Target, an HPt domain-containing protein from Stappiaceae (possibly just one domain of it): MTDALKTKTAQLVAAYERRLDKDKSELVSSLAAVRNGNATNGFEIVRYIAHRLVGSAHLFGCDDLDLPARTVEKMVDCGADTSLIIQAVNKLVEQIDQSLLAGLEQPDWLDPHAD

Starting design, an 81-residue minibinder: SLIERLKFAARYVVAAAEREEAEGGSPRIQRGVLEDAEIVVEIFLLMAGRFSEEDIRSLLKIFEAPIVKEAMRRVLERRRQ

Computed backbone of the complex, before any changes:
Amino acid sequence: MTDALKTKTAQLVAAYERRLDKDKSELVSSLAAVRNGNATNGFEIVRYIAHRLVGSAHLFGCDDLDLPARTVEKMVDCGADTSLIIQAVNKLVEQIDQSLLAGLEQPDWLDPHAD
Amino acid sequence: SLIERLKFAARYVVAAAEREEAEGGSPRIQRGVLEDAEIVVEIFLLMAGRFSEEDIRSLLKIFEAPIVKEAMRRVLERRRQ
């Protein structure tokens, strides 16, 4: 594997880590908006972020995000009680924190020298 | 497999873009969808040499979506610099 390929793969993983951190911050801000009476806009942002995380997490080996993210998306789409949505989002934020604290490992399938 | 994970991510990006277009999503959400599309494109360009012709063909059908076309344009423009 060339140094350029190793560098590009590492850049993609780092970019996803920055994306997860931004997503966490947006989730927290959206919950604050919900608590302050702007629930429709806050839930729209929360649902959107959860949807994207379901799509992207498996790409980067963050499979533990899948269930919390699907739970948030489903609850918003089904019109669950605000308190239940907040609880689900807090669980998703906690899982994002755990992934960032542990640090993302380069997924096996992103290694150009795999196989 | 990488091809199936990439197809899955691409479909989710396309679905997100279509929903935001229909609902008039905010600029922040629209930028986030584009950024995710760019990640999908970057991985495709990095790993395309490992995909079969059939897998490339199936990915290119998903990539016909406007959000992915724009992401490809932006990624390729950055690489020319």
């Amino acid at each position: 594997m060339t140094d350029a390929l190793k560098t590009k793969t590492a850049q993609l993983v780092a970019a996803y880590e920055r994306r997860l951190d931004k997503d966490k911050s947006e989730l927290v801000s959206s919950l604050a908006a919900v608590r302050n009476g702007n629930a429709t806009n806050g839930f729209e942002i929360v649902r959107y972020i959860a949807h994207r995380l379901v799509g992207s997490a498996h790409l980067f080996g963050c499979d533990d995000l899948d269930l919390p993210a699907r739970t948030v998306e489903k609850m918003v789409d089904c019109g669950a009680d605000t308190s239940l949505i907040i609880q689900a989002v807090n669980k998703l934020v906690e899982q994002i924190d755990q992934s960032l604290l542990a640090g993302l490992e380069q997924p096996d399938w992103l290694d150009p020298h795999a196989d | 497999s990488l091809i199936e994970r990439l197809k899955f991510a691409a479909r989710y990006v396309v679905a997100a873009a279509e929903r935001e277009e229909a609902e008039g999503g905010s600029p922040r959400i629209q930028r986030g969808v584009l950024e995710d599309a760019e990640i999908v494109v970057e991985i495709f360009l990095l790993m395309a040499g490992r995909f079969s012709e059939e897998d490339i063909r199936s990915l290119l059908k998903i990539f016909e979506a406007p959000i992915v076309k724009e992401a490809m344009r932006r990624v390729l423009e950055r690489r020319r610099q």

The site was mostly helical. Binder helix 1 ran along the target's His51, Val54, Gly55, His58 and Leu59, reaching a charged patch at Glu44 and Arg47. Binder helix 2 crossed the target's Tyr48, Arg19 and Arg52, then a hydrophobic surface that included Leu12, Leu59, Phe60 and Trp109. All structures here were modeled, so every effect on binding is a prediction, not a measurement.

Trial 1 applied R5K+E23R to the starting design. In helix 1, Arg5 had contacted the target's His58, Asp63 and Trp109, while Glu23 sat near the like-charged target Glu44. Predicted binding was stronger, and this became the running best. Lys5 lay against target Leu59 and paired with Asp108, and binder Arg23 and Arg19 both formed salt bridges to Glu44. Turning repulsion into attraction was a plausible cause, though neither mutation was tested alone.

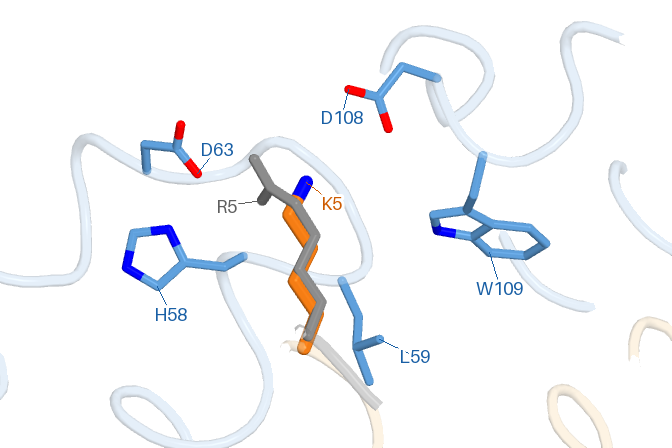
R5K is shown with the old side chain in gray, the new one in orange, and target His58, Leu59, Asp63, Asp108 and Trp109 in blue. Dashes in these pictures mark polar contacts in a single prediction; the description keeps to bonds found in a majority of the models.

Trial 2 was K5R+R28A. Lys5 had touched target Leu59 and Asp108, and Arg28 in helix 2 only grazed target Ile45. The pair ranked worse than the running best. Arg5 regained its original partners, Ala28 made no lasting contact, and binder Ile43 and Met47 lost touch with target Trp109. Either mutation could have been responsible.

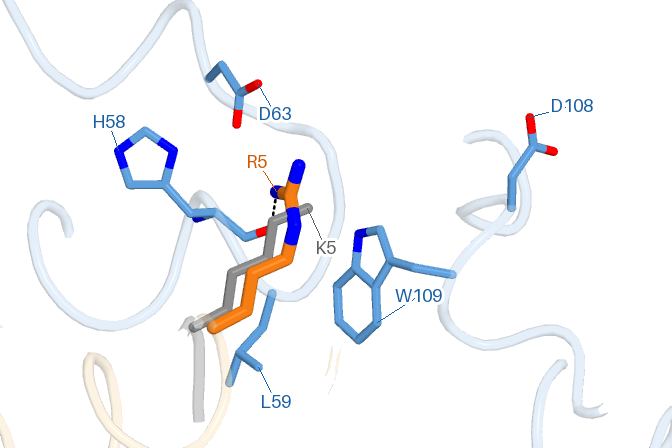
K5R is shown among target His58, Leu59, Asp63, Asp108 and Trp109.

Trial 3, D36N, changed a helix 2 aspartate that formed salt bridges with the target's Arg19 and Arg52. Computed binding went down. Asn36 still reached both residues, but through neutral hydrogen bonds. Because asparagine is nearly the same size as aspartate, the missing negative charge was the likely cause.

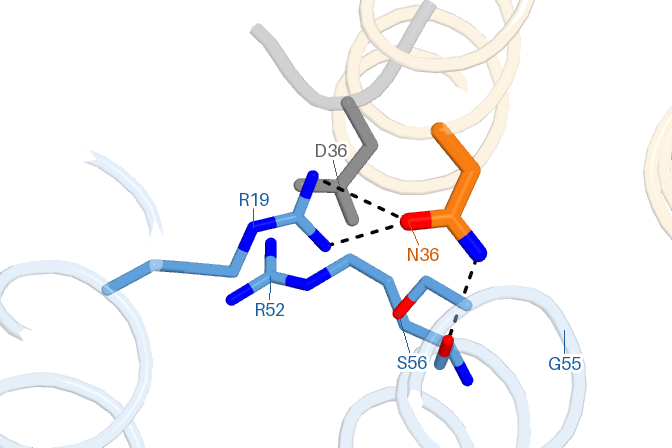
D36N appears beside target Arg19 and Arg52.

In trial 4, R19G replaced the binder's own Arg19, which paired with target Glu44 from helix 1 and rested against the like-charged target Arg47. The mutation was predicted to diminish binding. Gly19 had no stable partner, and binder Arg23 now sat near Arg47. The lost salt bridge and packing probably mattered, and glycine also tends to destabilize helices.

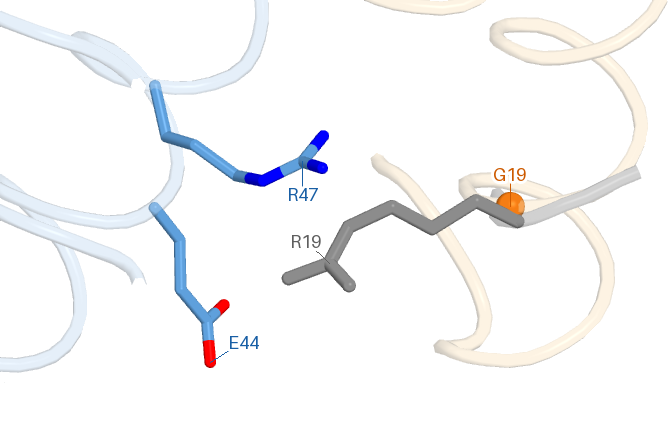
R19G is drawn with target Glu44 and Arg47.

Trial 5 made I43E in helix 2, where isoleucine nestled against the target's Leu59, Phe60 and Trp109. Predicted binding was far weaker. The model could not place the binder reliably, so there were no new contacts to interpret. Burying a carboxylate among hydrophobic side chains would strip away its water without offering a countercharge, which may explain the large drop.

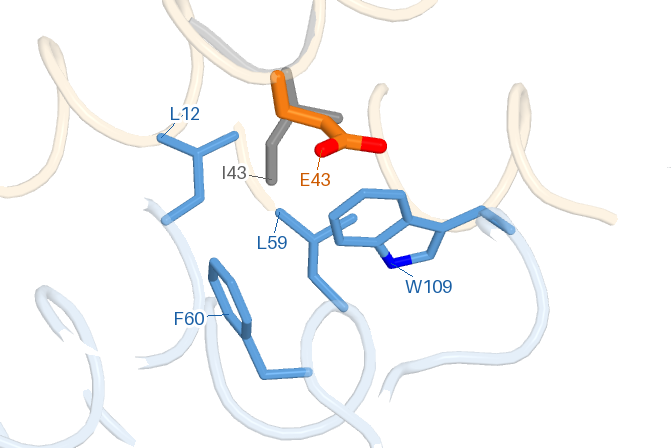
I43E is shown with target Leu12, Leu59, Phe60 and Trp109.

Trial 6 combined K5R+V33I. Lys5 had contacted target Leu59 and Asp108, while Val33 in helix 2 met target Tyr48 through packing and a backbone hydrogen bond. By the model, this variant was less likely to bind. Arg5 returned to target His58, Asp63 and Trp109, and Ile33 kept the packing without the hydrogen bond. Extra bulk may have disturbed the fit at Tyr48, but that could not be separated from the effect of Arg5.

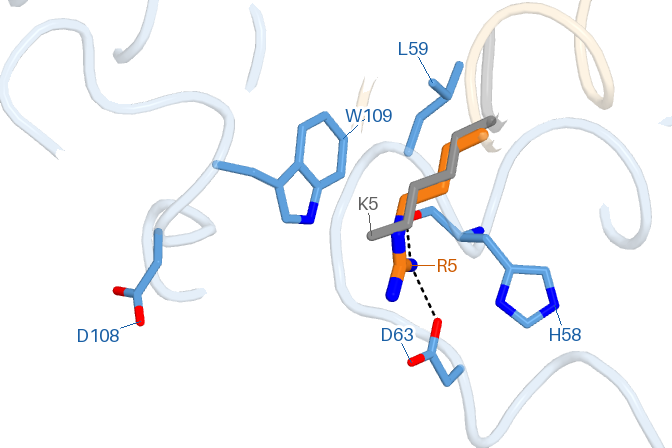
K5R appears with target His58, Leu59, Asp63, Asp108 and Trp109.

Trial 7, K5T+E42N, altered the same lysine along with Glu42, a helix 2 residue lying against target Leu12. It ranked worse. Thr5 touched target His58 and Leu59 without the bridge to Asp108, and Asn42 stayed on Leu12. Two charges were removed together, and either loss might have contributed.

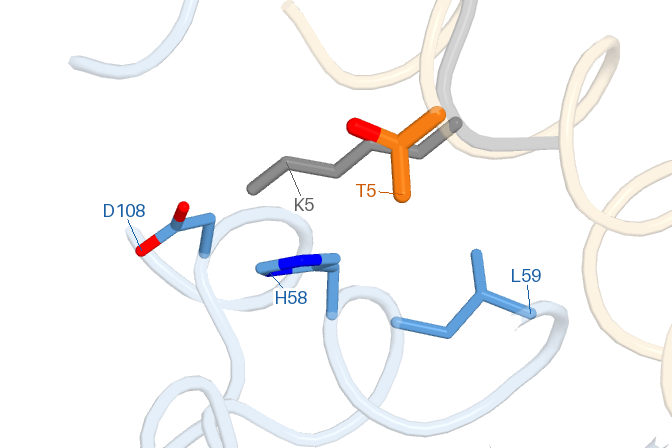
K5T is shown near target His58, Leu59 and Asp108.

Trial 8 was K5R+I29A. Besides the lysine next to target Leu59 and Asp108, it changed Ile29 in helix 2, which had both packing and a backbone hydrogen bond with target Tyr48. Computed binding went down sharply. Ala29 still touched Tyr48 but lost the hydrogen bond, Arg5 engaged target His58 and Asp63, and binder Tyr12 lost its backbone hydrogen bond to target His51. The drop exceeded those of the earlier K5R pairs, suggesting that side-chain bulk at position 29 mattered, although I29A was not isolated.

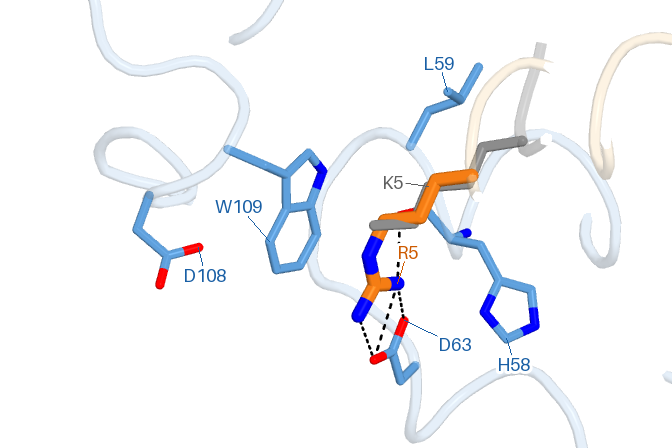
K5R is drawn alongside target His58, Leu59, Asp63, Asp108 and Trp109.

Trial 9, R79A, changed a helix 4 arginine that sat near the target's positively charged Lys8. Predicted binding was about the same, and the mutation was not kept. Ala79 made no consistent contact, so any repulsion it relieved was probably minor.

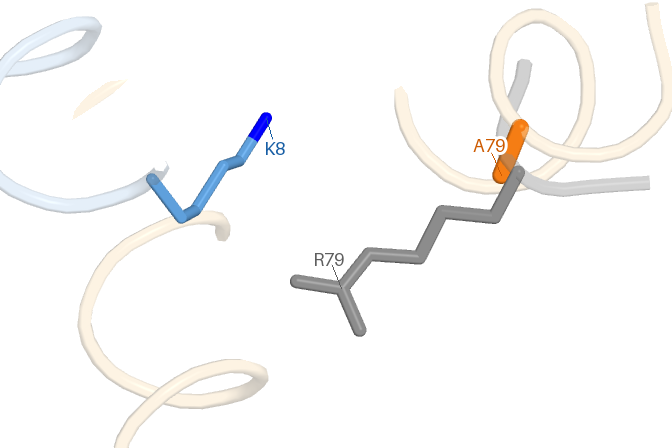
R79A is shown with target Lys8.

Trial 10 tested K5M alone, at the lysine contacting target Leu59 and Asp108. It ranked about level with the running best, which stayed in place. Met5 lay against target His58, Leu59 and Trp109. Either the added packing made up for the salt bridge, or the bridge had been worth little.

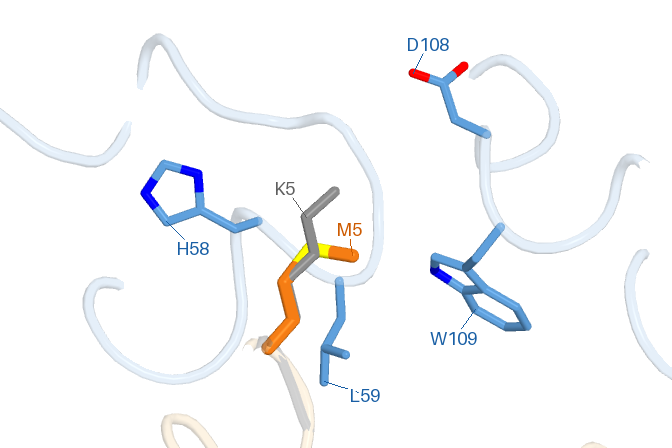
K5M appears among target His58, Leu59, Asp108 and Trp109.

Trial 11, R19E, reversed the charge of the binder arginine beside target Glu44 and Arg47. Predicted binding was weaker. Glu19 formed a salt bridge with Arg47, but the bridge to Glu44 and the packing against Arg47 were gone. Together with R19G, this suggested that arginine's contacts outweighed the cost of its like-charged neighbor.

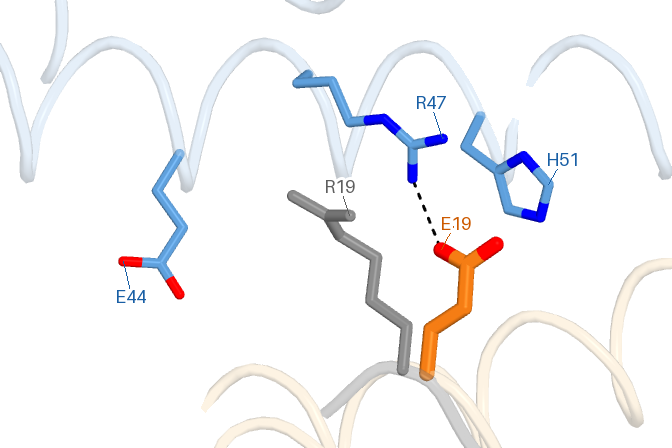
R19E is shown beside target Glu44, Arg47 and His51.

Trial 12 introduced Y12R in helix 1, where tyrosine covered the target's His51, Val54 and Gly55 and made a backbone hydrogen bond to His51. The mutation was predicted to boost binding and joined R5K+E23R in the running best. Arg12 preserved those contacts, added hydrogen bonding to His51 and reached target Glu73 for a salt bridge. Its long aliphatic stem apparently stood in for the ring, while its charged tip found polar partners.

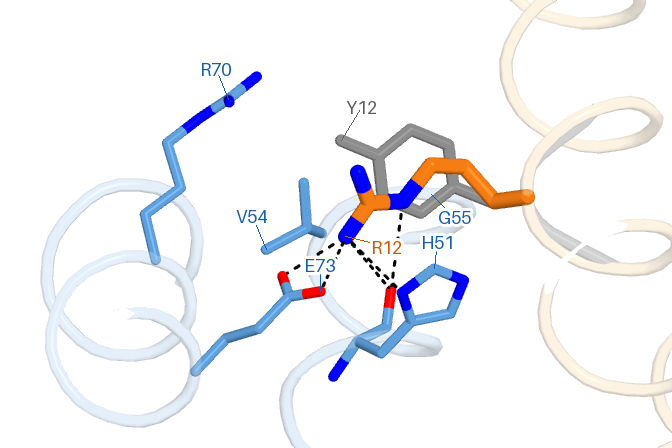
Y12R is drawn with target His51, Val54, Gly55, Arg70 and Glu73.

Trial 13, D36E, lengthened the acidic side chain paired with target Arg19 and Arg52. Computed binding hardly moved, so Asp36 stayed. Glu36 kept the bridge to Arg19 and traded the one to Arg52 for a hydrogen bond with target Ser56. Set beside D36N, this implied that charge mattered more here than exact length.

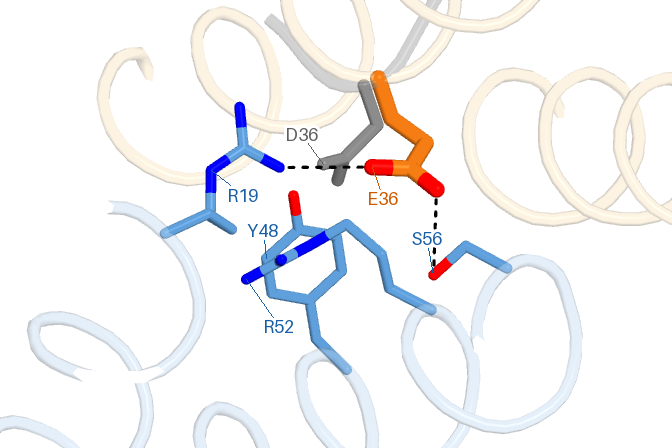
D36E appears with target Arg19, Tyr48, Arg52 and Ser56.

Trial 14 was K5T+L46F. Lys5 by now contacted target His58 and Asp108, and Leu46 in helix 2 touched target Leu5, Lys8 and Trp109. The variant ranked worse. Thr5 met target His58 and Leu59 with no salt bridge, while Phe46 exchanged Trp109 for target Leu110. The ring may have fitted less well, but K5T was shared with trial 7 and could also have been the cause.

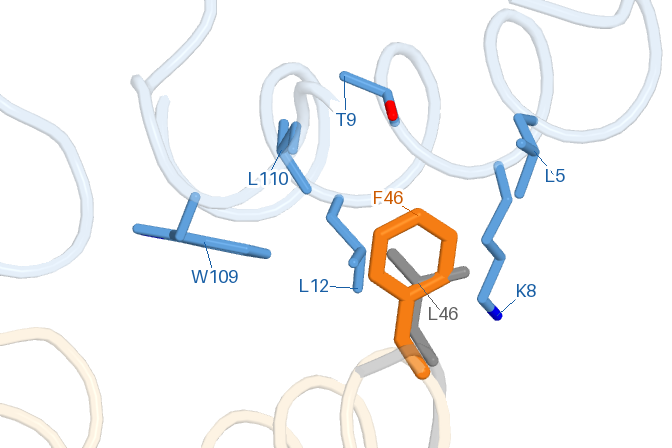
L46F is shown among target Leu5, Lys8, Trp109 and Leu110.

In trial 15, I39M replaced a helix 2 isoleucine resting on target Phe60. Computed binding went up, and the mutation was carried into the running best. Met39 held on to Phe60 and also reached target Ala15, so the longer, more flexible chain probably filled this hydrophobic space better. The gain came even though binder Lys5 lost its bridge to Asp108 and binder Leu46 lost Trp109.

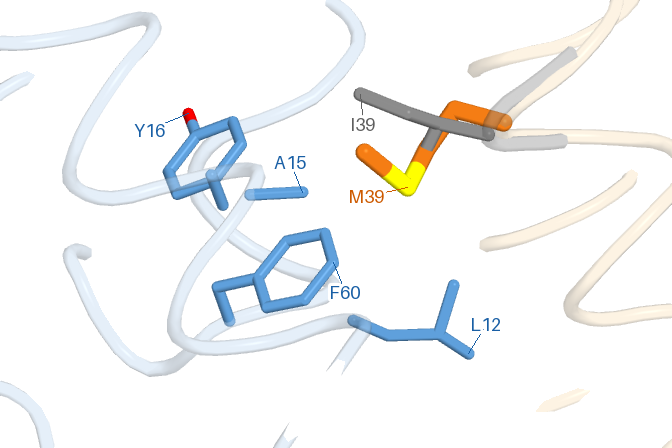
I39M is drawn beside target Leu12, Ala15, Tyr16 and Phe60.

Trial 16, A9E, changed a small helix 1 residue facing target Leu59. The model rated this design less likely to bind. Glu9 pressed against target Gly55, Ser56 and Leu59 and hydrogen-bonded to the Ser56 backbone, while binder Lys5, Phe8 and Arg12 each gave up contact. A larger, charged group likely crowded a spot where the helices came close.

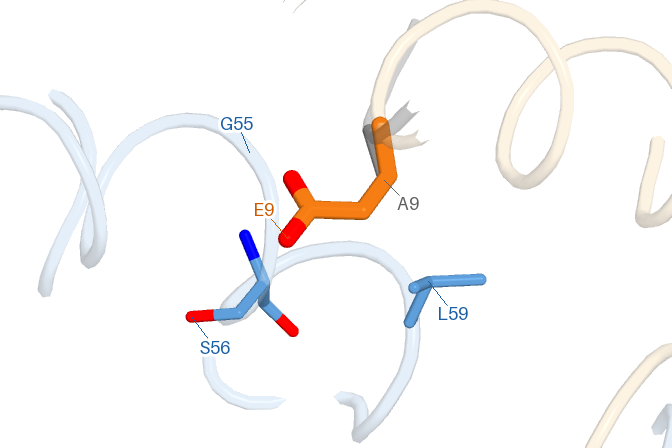
A9E appears with target Gly55, Ser56 and Leu59.

Trial 17 made R12G at the arginine engaging target His51, Val54, Gly55 and Glu73. It ranked far worse. Gly12 retained only the backbone hydrogen bond to His51. Losing the packing and polar contacts of the side chain, perhaps along with some helix stability, would account for the size of the fall.

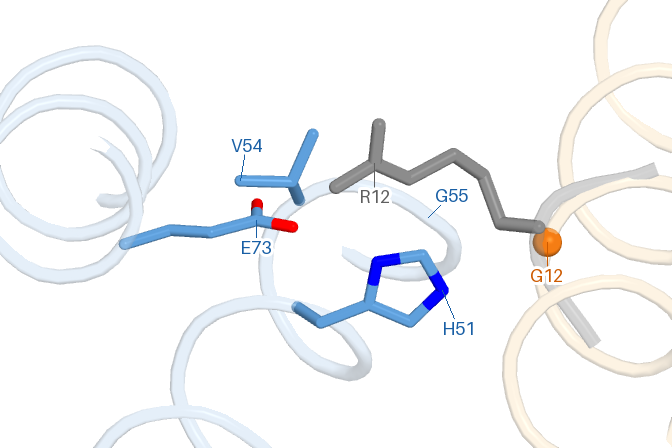
R12G is shown with target His51, Val54, Gly55 and Glu73.

Trial 18 combined R19W+R50L. Binder Arg19 had contacted target Glu44 and Arg47, and Arg50 in helix 2 leaned on target Pro112. Predicted binding was weaker. Trp19 lay across Glu44 and Arg47 without a salt bridge, and Leu50 shifted to target Leu110. That fitted a preference for arginine at position 19, though R50L may have contributed.

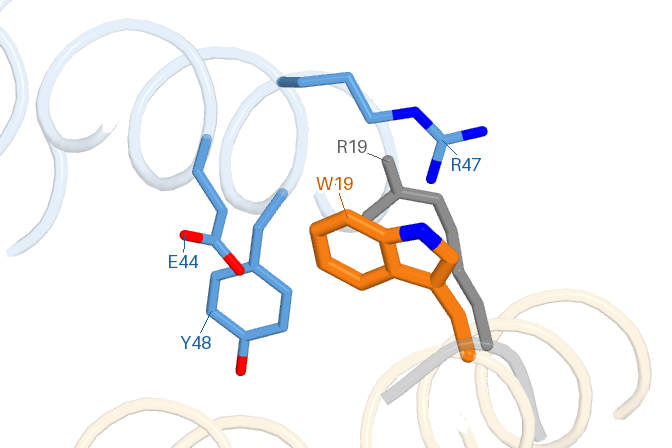
R19W is drawn near target Glu44, Arg47 and Tyr48.

Trial 19 was E35S+R50K, both in helix 2. Glu35 had formed a salt bridge with target Arg19, and Arg50 had touched target Pro112. Computed binding was essentially unchanged, and the pair was not kept. Ser35 hydrogen-bonded to that arginine, Lys50 merely brushed target Asp111 and Pro112, and binder Met39 picked up target Tyr16 and Arg19. The new contacts may have offset those lost.

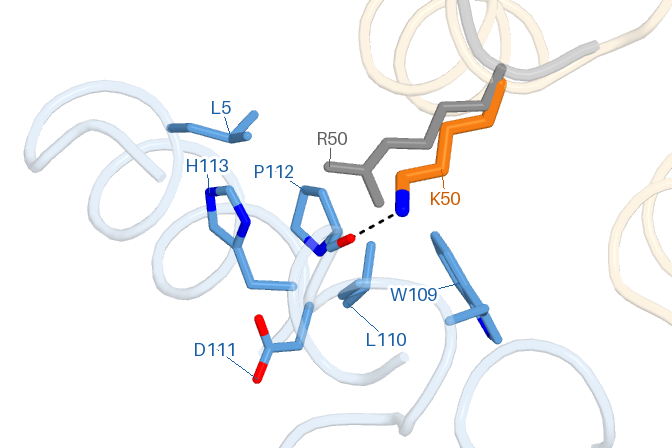
R50K appears with target Trp109, Leu110, Asp111 and Pro112.

The best design overall came from trial 15 and carried R5K+Y12R+E23R+I39M. It ranked far better than the start, and its interface was predicted with confidence.

Its sequence: SLIEKLKFAARRVVAAAEREEARGGSPRIQRGVLEDAEMVVEIFLLMAGRFSEEDIRSLLKIFEAPIVKEAMRRVLERRRQ

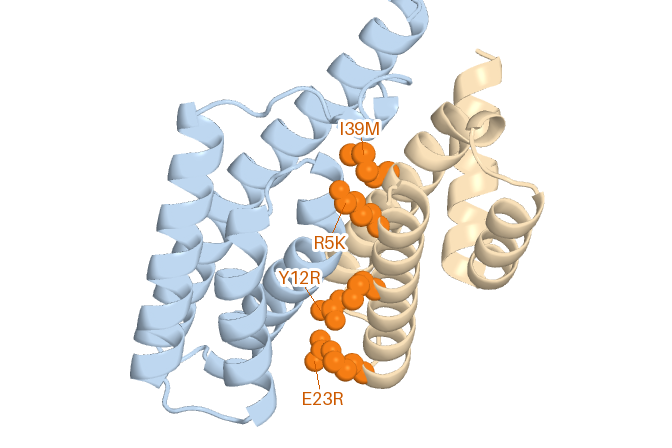
The final complex is shown with the target in pale blue, the binder in pale orange, and side chains that differ from the start as orange spheres.

For this target, the predictions favored long, positive side chains at three places along binder helix 1. Arg12 covered target His51, Val54 and Gly55 while reaching Glu73, and binder Arg19 and Arg23 faced target Glu44, although Arg23 was only introduced together with Lys5. Position 9 did better with a small alanine than with glutamate, and position 5 accepted lysine or methionine.

On helix 2, the predictions favored hydrophobic residues matched to the space available: Met39 against target Ala15 and Phe60, and Ile43 against target Leu59, Phe60 and Trp109. Paired mutations gave less certain support for keeping Ile29 and Val33 on target Tyr48, and leucine at position 46. Position 36 called for an acid, either aspartate or glutamate, facing target Arg19 and Arg52.

By the model, the things to avoid were acidic residues at binder positions 9 and 43, neutralizing position 36, replacing the arginine at 19, and stripping the side chain from position 12 or, probably, shortening it at 29.